Substitutions in a nanobody against a group II intron maturase

The target is the group II intron reverse transcriptase/maturase of Clostridioides difficile, possibly a single domain of it: MSIPFKDKIEKFLFSNGIVKQRSDNGKLEPIHRPQLLNRTDLEIVTIYNAELRGICNYYGLASNFNKLIYFNYLMEYSCLKTLAGKHRSKVSKIRAMYKDGTG

The starting nanobody, numbered sequentially along its chain, is: QVQLQESGGGLVQAGGSLRLSCAASGSIESLLGVGWYRQAPGKQRELVAVIYGRRIFYADSVKGRFTISRDNAKNTVYLQMDSLRPEDTAVYYCNALTPETGFGGYWGQGTQVTVSS

Predicted starting complex, target first:
């Protein structure tokens, strides 16, 4: 990968296989994590939540709020793709299964 | 591309109210969140309020006086500003985050709020 790591959030995302850089526009794409596919759904969600909490605690909210919102999006979608891969299903079906009833 | 149209700024006396709007249009298939920021002359831009999903955050300086809300049907986010003080005088900007914006979001052009004593 020729993409420079510009801050610790991007380094974390690439190092853990959470994102790839799209070849057509250079933007980050959340991807599934094959190393988690043999875990239970609870373990997968727990791992993602712990990682999210760790990064949010490191960066502090007030000065980094936009970064943390986008980081949360990447983590959520990577988690949904990992669960979809595990269940041989689509993200839309997984999202419907796990949404909190508000959308 | 997402386009943002801010409105609702103006001149108001201390203790008064204004309602700012940030209307998002264009390719808005999943709006992750919208934040309101403000910048007074000679000062750094600061976060005022954010709405993302069902969660809301307010800066301490505006808690209890400002209310952020979202109308999903209109893709519009509002900032209701009550009990305004001269120190709330600033240009107010909205910032919208989508999957396509990356970490920086899209910024609106700003709307001036002036609170006279």
């Amino acid at each position: 990968m020729s993409i420079p790591f510009k801050d610790k959030i991007e380094k974390f995302l690439f190092s853990n296989g959470i994102v790839k850089q799209r070849s057509d526009n250079g933007k980050l794409e959340p991807i599934h994590r094959p190393q988690l596919l043999n875990r239970t759904d609870l373990e997968i969600v727990t791992i993602y939540n712990a990682e999210l909490r760790g990064i949010c605690n490191y960066y502090g909210l007030a000065s980094n709020f936009n970064k943390l919102i986008y980081f949360n999006y990447l983590m959520e979608y990577s988690c949904l793709k990992t669960l979809a891969g595990k269940h041989r299903s689509k993200v839309s079906k997984i999202r419907a299964m796990y949404k909190d009833g508000t959308g | 591309q997402v386009q943002l149209q801010e409105s609702g700024g103006g001149l108001v006396q201390a203790g008064g109210s204004l309602r700012l709007s940030c209307a998002a249009s264009g390719s808005i298939e999943s709006l992750l969140g919208v934040g309101w920021y403000r910048q007074a002359p000679g000062k750094q831009r600061e976060l005022v309020a954010v709405i993302y999903g069902r969660r809301i955050f307010y800066a301490d300086s505006v808690k209890g006086r400002f209310t952020i809300s979202r109308d999903n049907a209109k893709n519009t986010v509002y900032l209701q500003m009550d009990s305004l003080r001269p120190e709330d005088t600033a240009v107010y900007y909205c910032n919208a985050l989508t999957p396509e914006t990356g970490f920086g979001g899209y910024w609106g052009q700003g709307t001036q709020v002036t609170v006279s004593s």

All structures and binding outcomes here are computational estimates, and none has been measured.

The first candidate carries Y52W in CDR2, which is predicted to make the nanobody hold the target more tightly. Tyr52 rests against the target's helical residues Phe65 and Ile69. Tryptophan keeps both contacts and also reaches target Asn72, so its broader ring probably covers this largely nonpolar patch better. Although framework Tyr37 loses its hydrogen bond to target Asn66, this candidate becomes the reference, the design on which further substitutions are made.

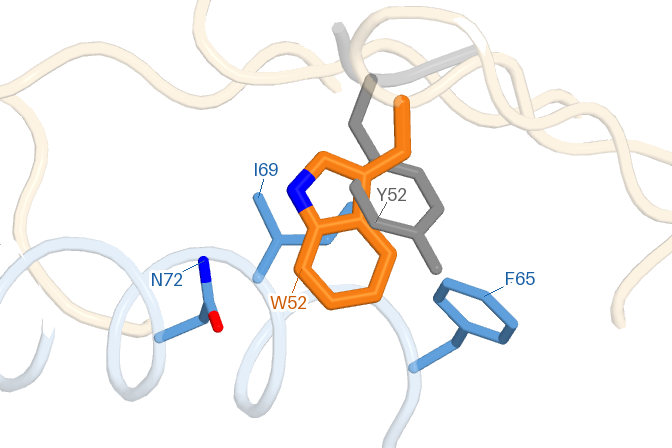
Y52W beside target Phe65, Ile69 and Asn72, with the old side chain gray, the new one orange and target residues blue. In every panel, a dashed line is a polar contact in that particular model; the text goes by what most predictions agree on, which may be fewer bonds.

The G102L change in CDR3 is predicted to hurt binding badly. Gly102 only grazes target Tyr70, and with leucine there the model finds no reliable bound arrangement. So slight a contact does not explain the loss, but the loop may need glycine's small size or backbone freedom. The reference stays.

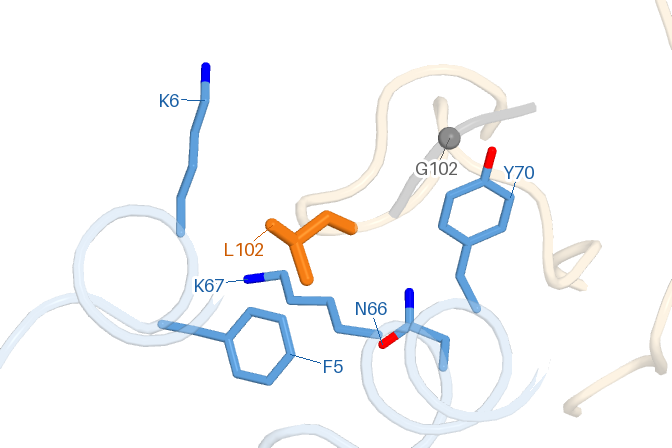
G102L, overlaid on the reference pose, with target Phe5, Lys6, Asn66, Lys67 and Tyr70.

Modelling places W52Q far below the reference. The tryptophan's contacts with target Phe65, Ile69 and Asn72 give way to an uncertain complex. Glutamine is polar and flexible, and probably cannot replace the flat surface that either tyrosine or tryptophan offers this patch. Trp52 is kept.

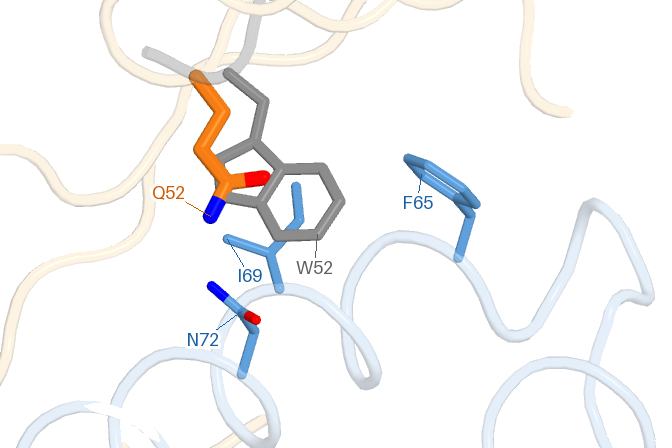
W52Q with target Phe65, Ile69 and Asn72.

Together, G33S+N95G+G104L are expected to make the nanobody bind much less tightly. In the reference, Gly33 in CDR1 has no consistent partner, while in CDR3 Asn95 hydrogen-bonds to target Asn66 and Gly104 brushes the same residue. The candidate has no dependable docking position and is dropped. Removing the Asn95 amide is one plausible cause, but the three effects cannot be separated.

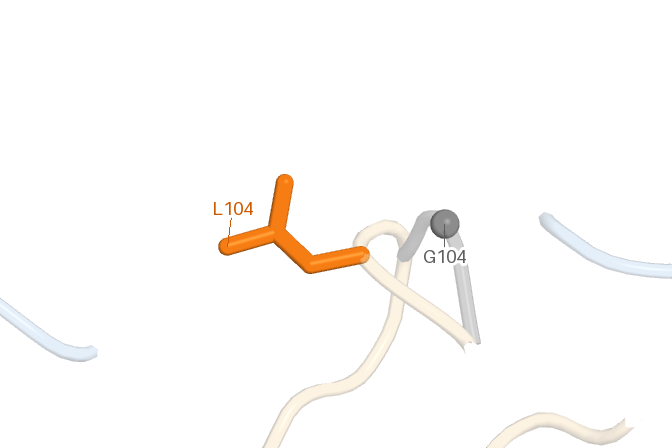
G104L, overlaid on the reference pose, with no target residue near enough to be drawn.

The G33N+G104N change greatly weakens predicted binding. Two glycines with little or no target contact become asparagines, and the model can no longer place the nanobody with confidence. The old contacts offer no explanation, though either amide might crowd its surroundings or disturb its loop. Neither is carried forward.

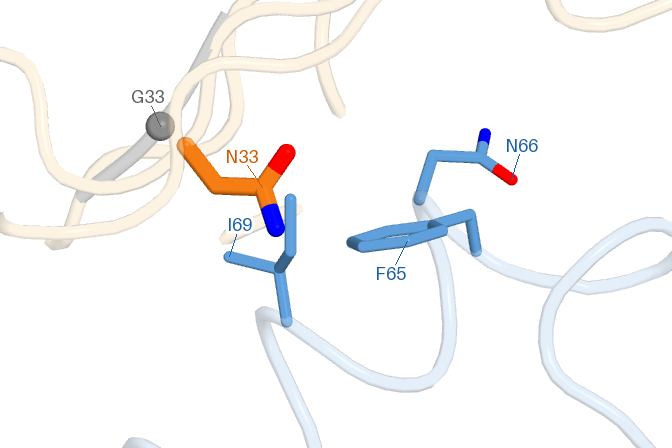
G33N, overlaid on the reference pose, with target Phe65, Asn66 and Ile69.

The computed ranking puts V50F+G102P well beneath the reference. Val50 in CDR2 lies against target Phe65, Gly102 skims target Tyr70, and no convincing complex forms once both are replaced. Phenylalanine may be too bulky for the space beside Phe65, or proline may restrict a backbone that needs glycine. The pair is discarded.

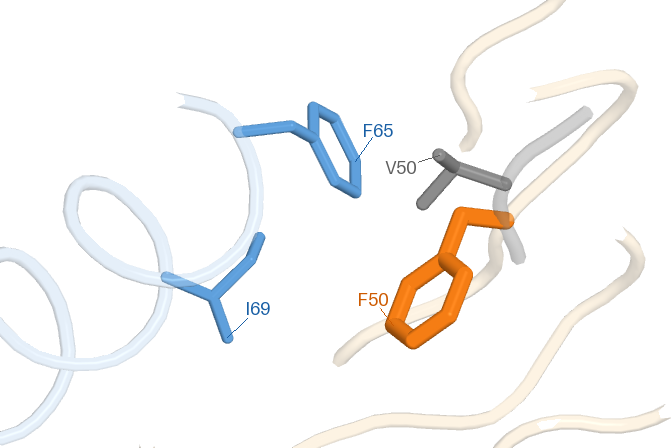
V50F with target Phe65 and Ile69.

Put simply, E100K in CDR3 leaves the nanobody predicted to bind about as before. Glu100 hydrogen-bonds through its backbone to Lys27, on a strand of the target, and Lys100 does the same. A main-chain bond does not call for a particular side chain, which probably explains why even a charge reversal matters so little. The reference keeps Glu100.

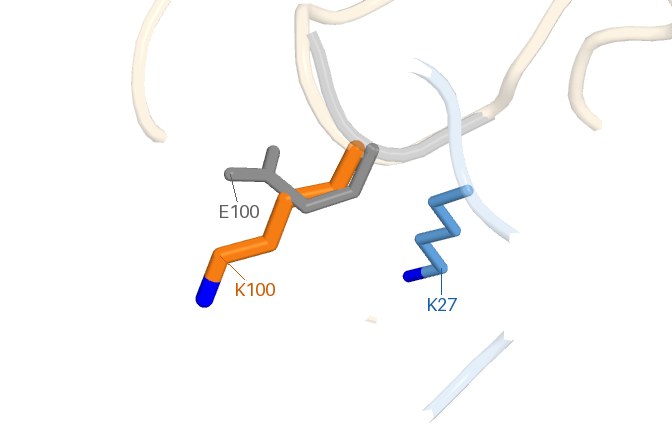
E100K with target Lys27.

The F57R+P99L change is modelled as very damaging to binding. Phe57 in CDR2 leans on target Phe65, while Pro99 in CDR3 touches target Tyr73 and makes a backbone hydrogen bond to target Tyr70. The candidate yields no trustworthy complex and is set aside. It trades an aromatic ring for a charge and removes a rigid loop residue, and either could be responsible.

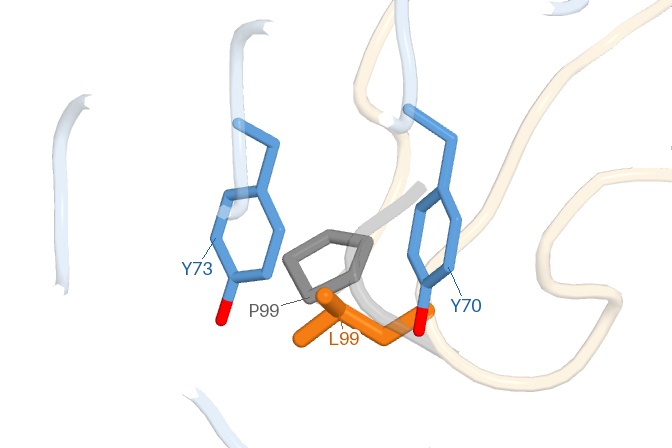
P99L with target Tyr70 and Tyr73.

In the predictions, N95K falls far short of the reference. Asn95 pairs its short, neutral amide with target Asn66, whereas the lysine variant has no well-defined binding mode. The longer, charged side chain probably fits this polar contact poorly, and might also be repelled by nearby target Lys67. Asn95 stays.

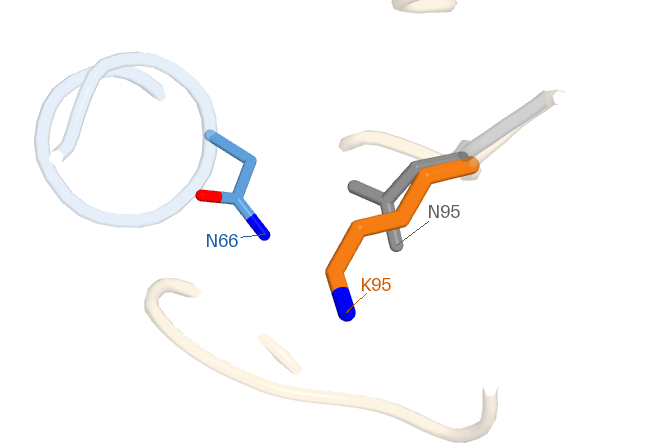
N95K, overlaid on the reference pose, with target Asn66.

With P99V alone, the nanobody is expected to grip the target far more loosely. Pro99's backbone bond to target Tyr70 and its contact with target Tyr73 are replaced by an unresolved interface. Valine is nonpolar and similar in size, so the likely missing feature is proline's ring, which constrains the backbone and may set the turn of CDR3. Proline is retained.

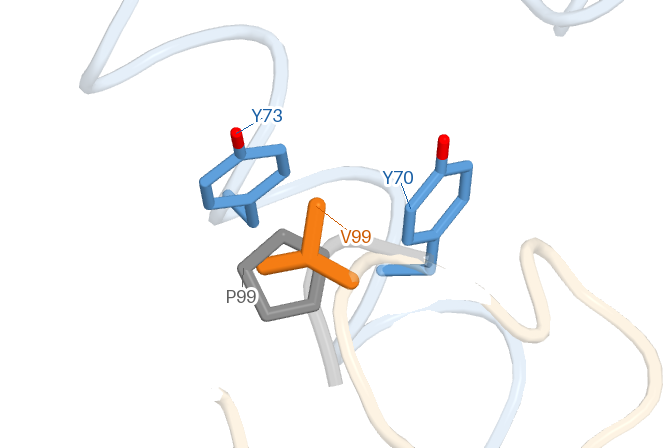
P99V with target Tyr70 and Tyr73.

The L97D+G102Y+F103I change, all in CDR3, is predicted to harm binding severely. Leu97 lies against target Asn66, Ile69 and Tyr70, and Phe103 nestles among target Phe5, Ile9, Lys67, Tyr70, Phe71 and Leu74. The candidate cannot be docked reliably and is rejected. A charge replacing leucine, a smaller side chain in that hydrophobic pocket and a ring replacing Gly102 are all plausible causes.

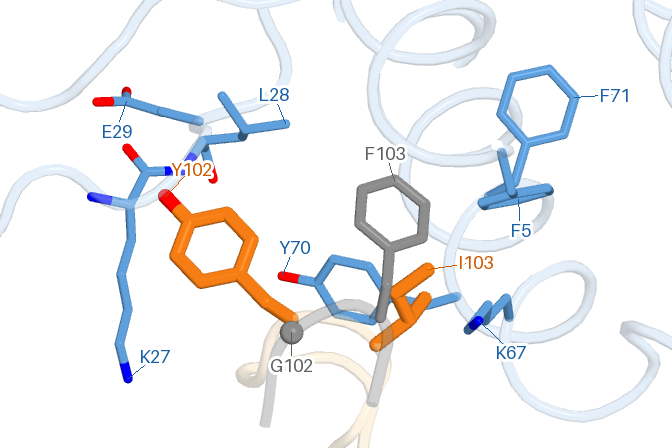
F103I+G102Y, overlaid on the reference pose, with target Phe5, Lys27, Leu28, Glu29, Lys67, Tyr70 and Phe71.

Computation ranks N95Y+G102D+F103T a long way below the reference. These substitutions remove the amide that bonds to target Asn66, the glycine near target Tyr70 and the ring that fills the pocket, and no credible complex remains. Small, polar threonine seems a poor match for that pocket, though its share of the loss is unknown. The reference is unchanged.

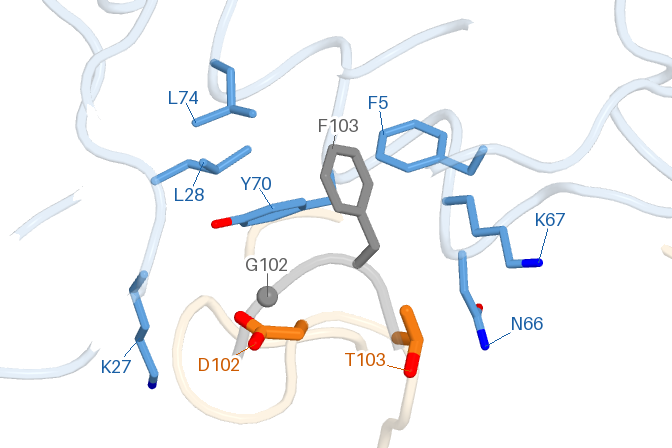
F103T+G102D with target Phe5, Lys27, Leu28, Asn66, Lys67, Tyr70 and Leu74.

L32N in CDR1 makes the nanobody a much weaker binder in the model. Leu32 sits against the ring of target Tyr73, and with asparagine the placement becomes uncertain. The two side chains are broadly alike in size, which suggests that this contact depends on a nonpolar surface. Leu32 is kept.

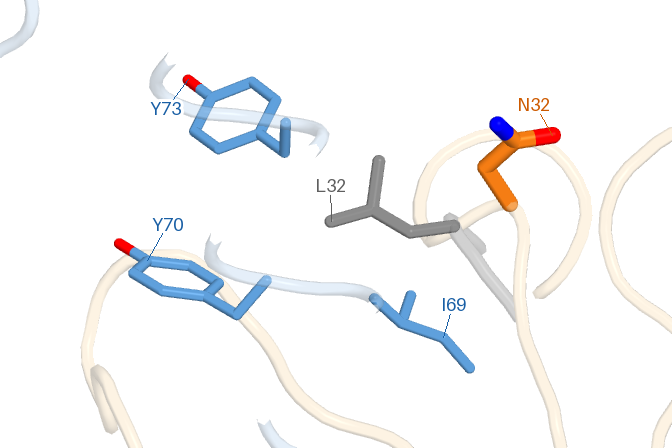
L32N, overlaid on the reference pose, with target Ile69, Tyr70 and Tyr73.

The G33S+G104D change is predicted to help binding. Where the glycines made little or no contact, Ser33 now touches target Ile69, and Asp104 forms a backbone hydrogen bond to target Asn66 and a salt bridge with target Lys67. Binder Phe103 also gains contact with target Lys6 and Glu10. A small side chain at 33 and an acid near a lysine both make chemical sense, though neither is tested alone. The result suggests that serine was not itself the obstacle in G33S+N95G+G104L. This candidate becomes the reference.

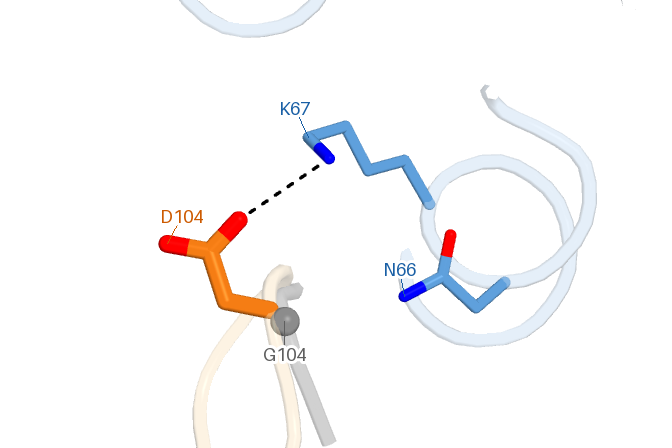
G104D with target Asn66 and Lys67.

Modelling places V50P+F57Y+T101S above the reference. Pro50 keeps valine's contact with target Phe65, Tyr57 lies against target Ala62 where phenylalanine met Phe65, and Ser101 in CDR3 grazes target Tyr70 just as threonine did. Binder Ser33 moves from target Ile69 to Phe65, framework Leu47 gains target Ala62, and Trp52 lets go of target Asn72. Binder Tyr37 exchanges a hydrogen bond to the backbone of target Asn66 for one to its side chain. The gain may come from a better overall seating around Ala62 and Phe65, with no single substitution clearly responsible. All three enter the reference.

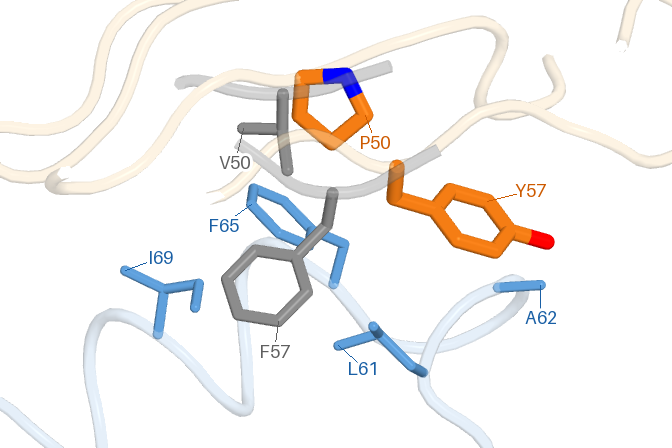
V50P+F57Y with target Leu61, Ala62, Phe65 and Ile69.

With L32G+W52R+N95E, the nanobody is expected to hold on far less tightly. Its pose shifts, and Gly32 loses leucine's contacts with target Tyr70 and Tyr73. Arg52 touches target Ile69 and Tyr73, whereas tryptophan covered Leu61, Phe65 and Ile69. Glu95 still bonds to target Asn66 and adds a salt bridge with target Lys67. Binder Pro50 and Leu97 gain contacts, but Ser33, Tyr37 and Tyr57 lose theirs. The new charge pair apparently cannot make up for what is lost, and the reference stands.

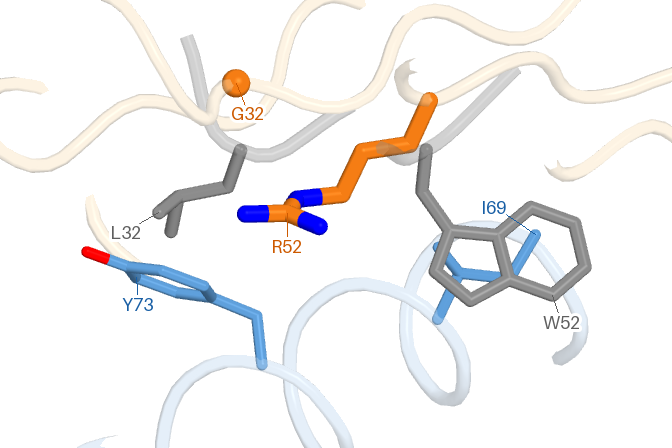
W52R+L32G with target Ile69 and Tyr73, the reference binder overlaid on the candidate's pose.

The S33T change hurts predicted binding. Threonine keeps serine's contact with target Phe65 and adds Ile69, but binder Trp52 loses target Leu61 and Phe65, and binder Leu47 loses target Ala62. The extra methyl group seems to gain a local contact at the cost of more useful packing nearby. Ser33 stays.

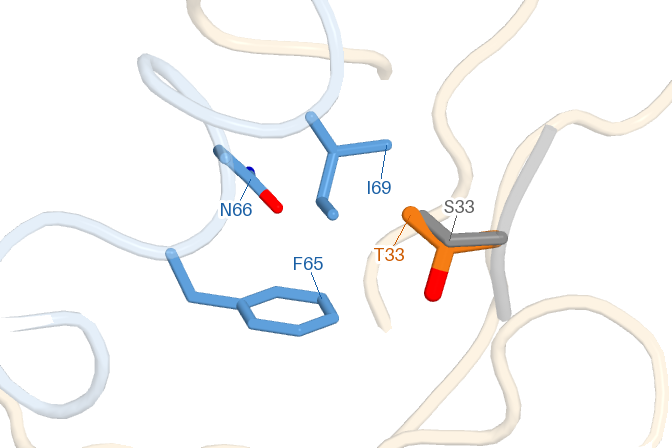
S33T with target Phe65, Asn66 and Ile69.

The computed ranking leaves P50V+W52Y+D104P far behind the reference. Val50 still meets target Phe65, but Tyr52 covers only Phe65 and Ile69, missing Leu61, and Pro104 lacks aspartate's backbone bond to target Asn66. Binder Leu47 and Tyr57 both leave target Ala62, and Ser33 trades its Phe65 contact for a hydrogen bond to Asn66. Tyr57 picks up target Phe65 and Leu97 picks up target Tyr70. The smaller ring at 52 fits the earlier comparison, and proline may distort CDR3, but the causes are entangled. The candidate is dropped.

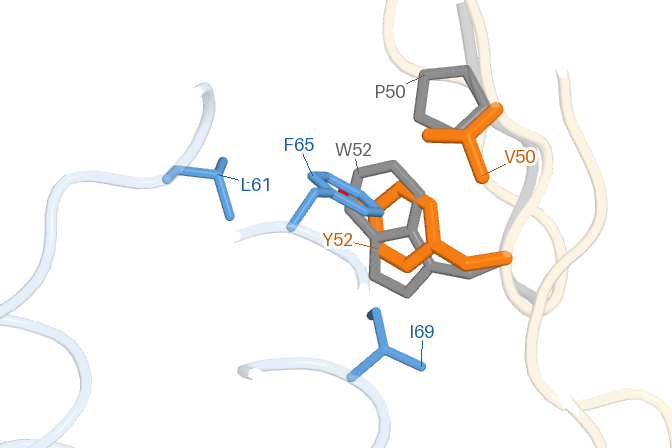
W52Y+P50V with target Leu61, Phe65 and Ile69.

The best design overall carries G33S+V50P+Y52W+F57Y+T101S+G104D. It has a confidently modelled interface and is predicted to bind far better than the starting nanobody. Its sequence is: QVQLQESGGGLVQAGGSLRLSCAASGSIESLLSVGWYRQAPGKQRELVAPIWGRRIYYADSVKGRFTISRDNAKNTVYLQMDSLRPEDTAVYYCNALTPESGFDGYWGQGTQVTVSS

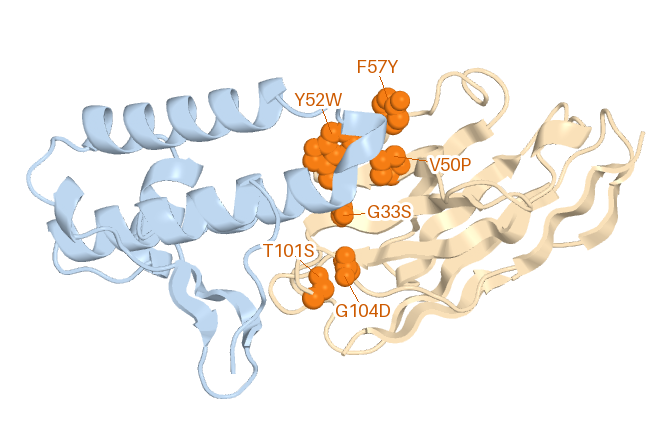
The whole final complex, with the target pale blue, the binder pale orange and side chains that differ from the start as orange spheres.

Against this target, the predictions favor nonpolar cover for the helical surface around Phe65, Ile69, Tyr70 and Tyr73. On the binder, that means a large aromatic at 52, with tryptophan the best tried, and leucine at 32, supported by Leu47, Pro50, Tyr57 and Leu97. Binder Phe103 fills the pocket formed by target Ile9, Leu28, Lys67, Tyr70, Phe71 and Leu74, although it is never changed alone.

Target Asn66 is the polar centre, taking hydrogen bonds from binder Tyr37, Asn95 and the backbone of Asp104. The salt bridge from Asp104 to target Lys67 is absent from the final model, so it is a less certain asset. The predictions also favor Pro99 and Gly102, probably for the shape of CDR3, and serine over threonine at 33. Position 100 bonds through its backbone and accepts either glutamate or lysine.

The predictions argue against small or non-aromatic polar replacements at 32 and 52, lysine at 95, loss of the proline at 99 and bulk at 102. They also caution against accepting a new contact when it comes at the expense of the packing around target Ala62 and Phe65.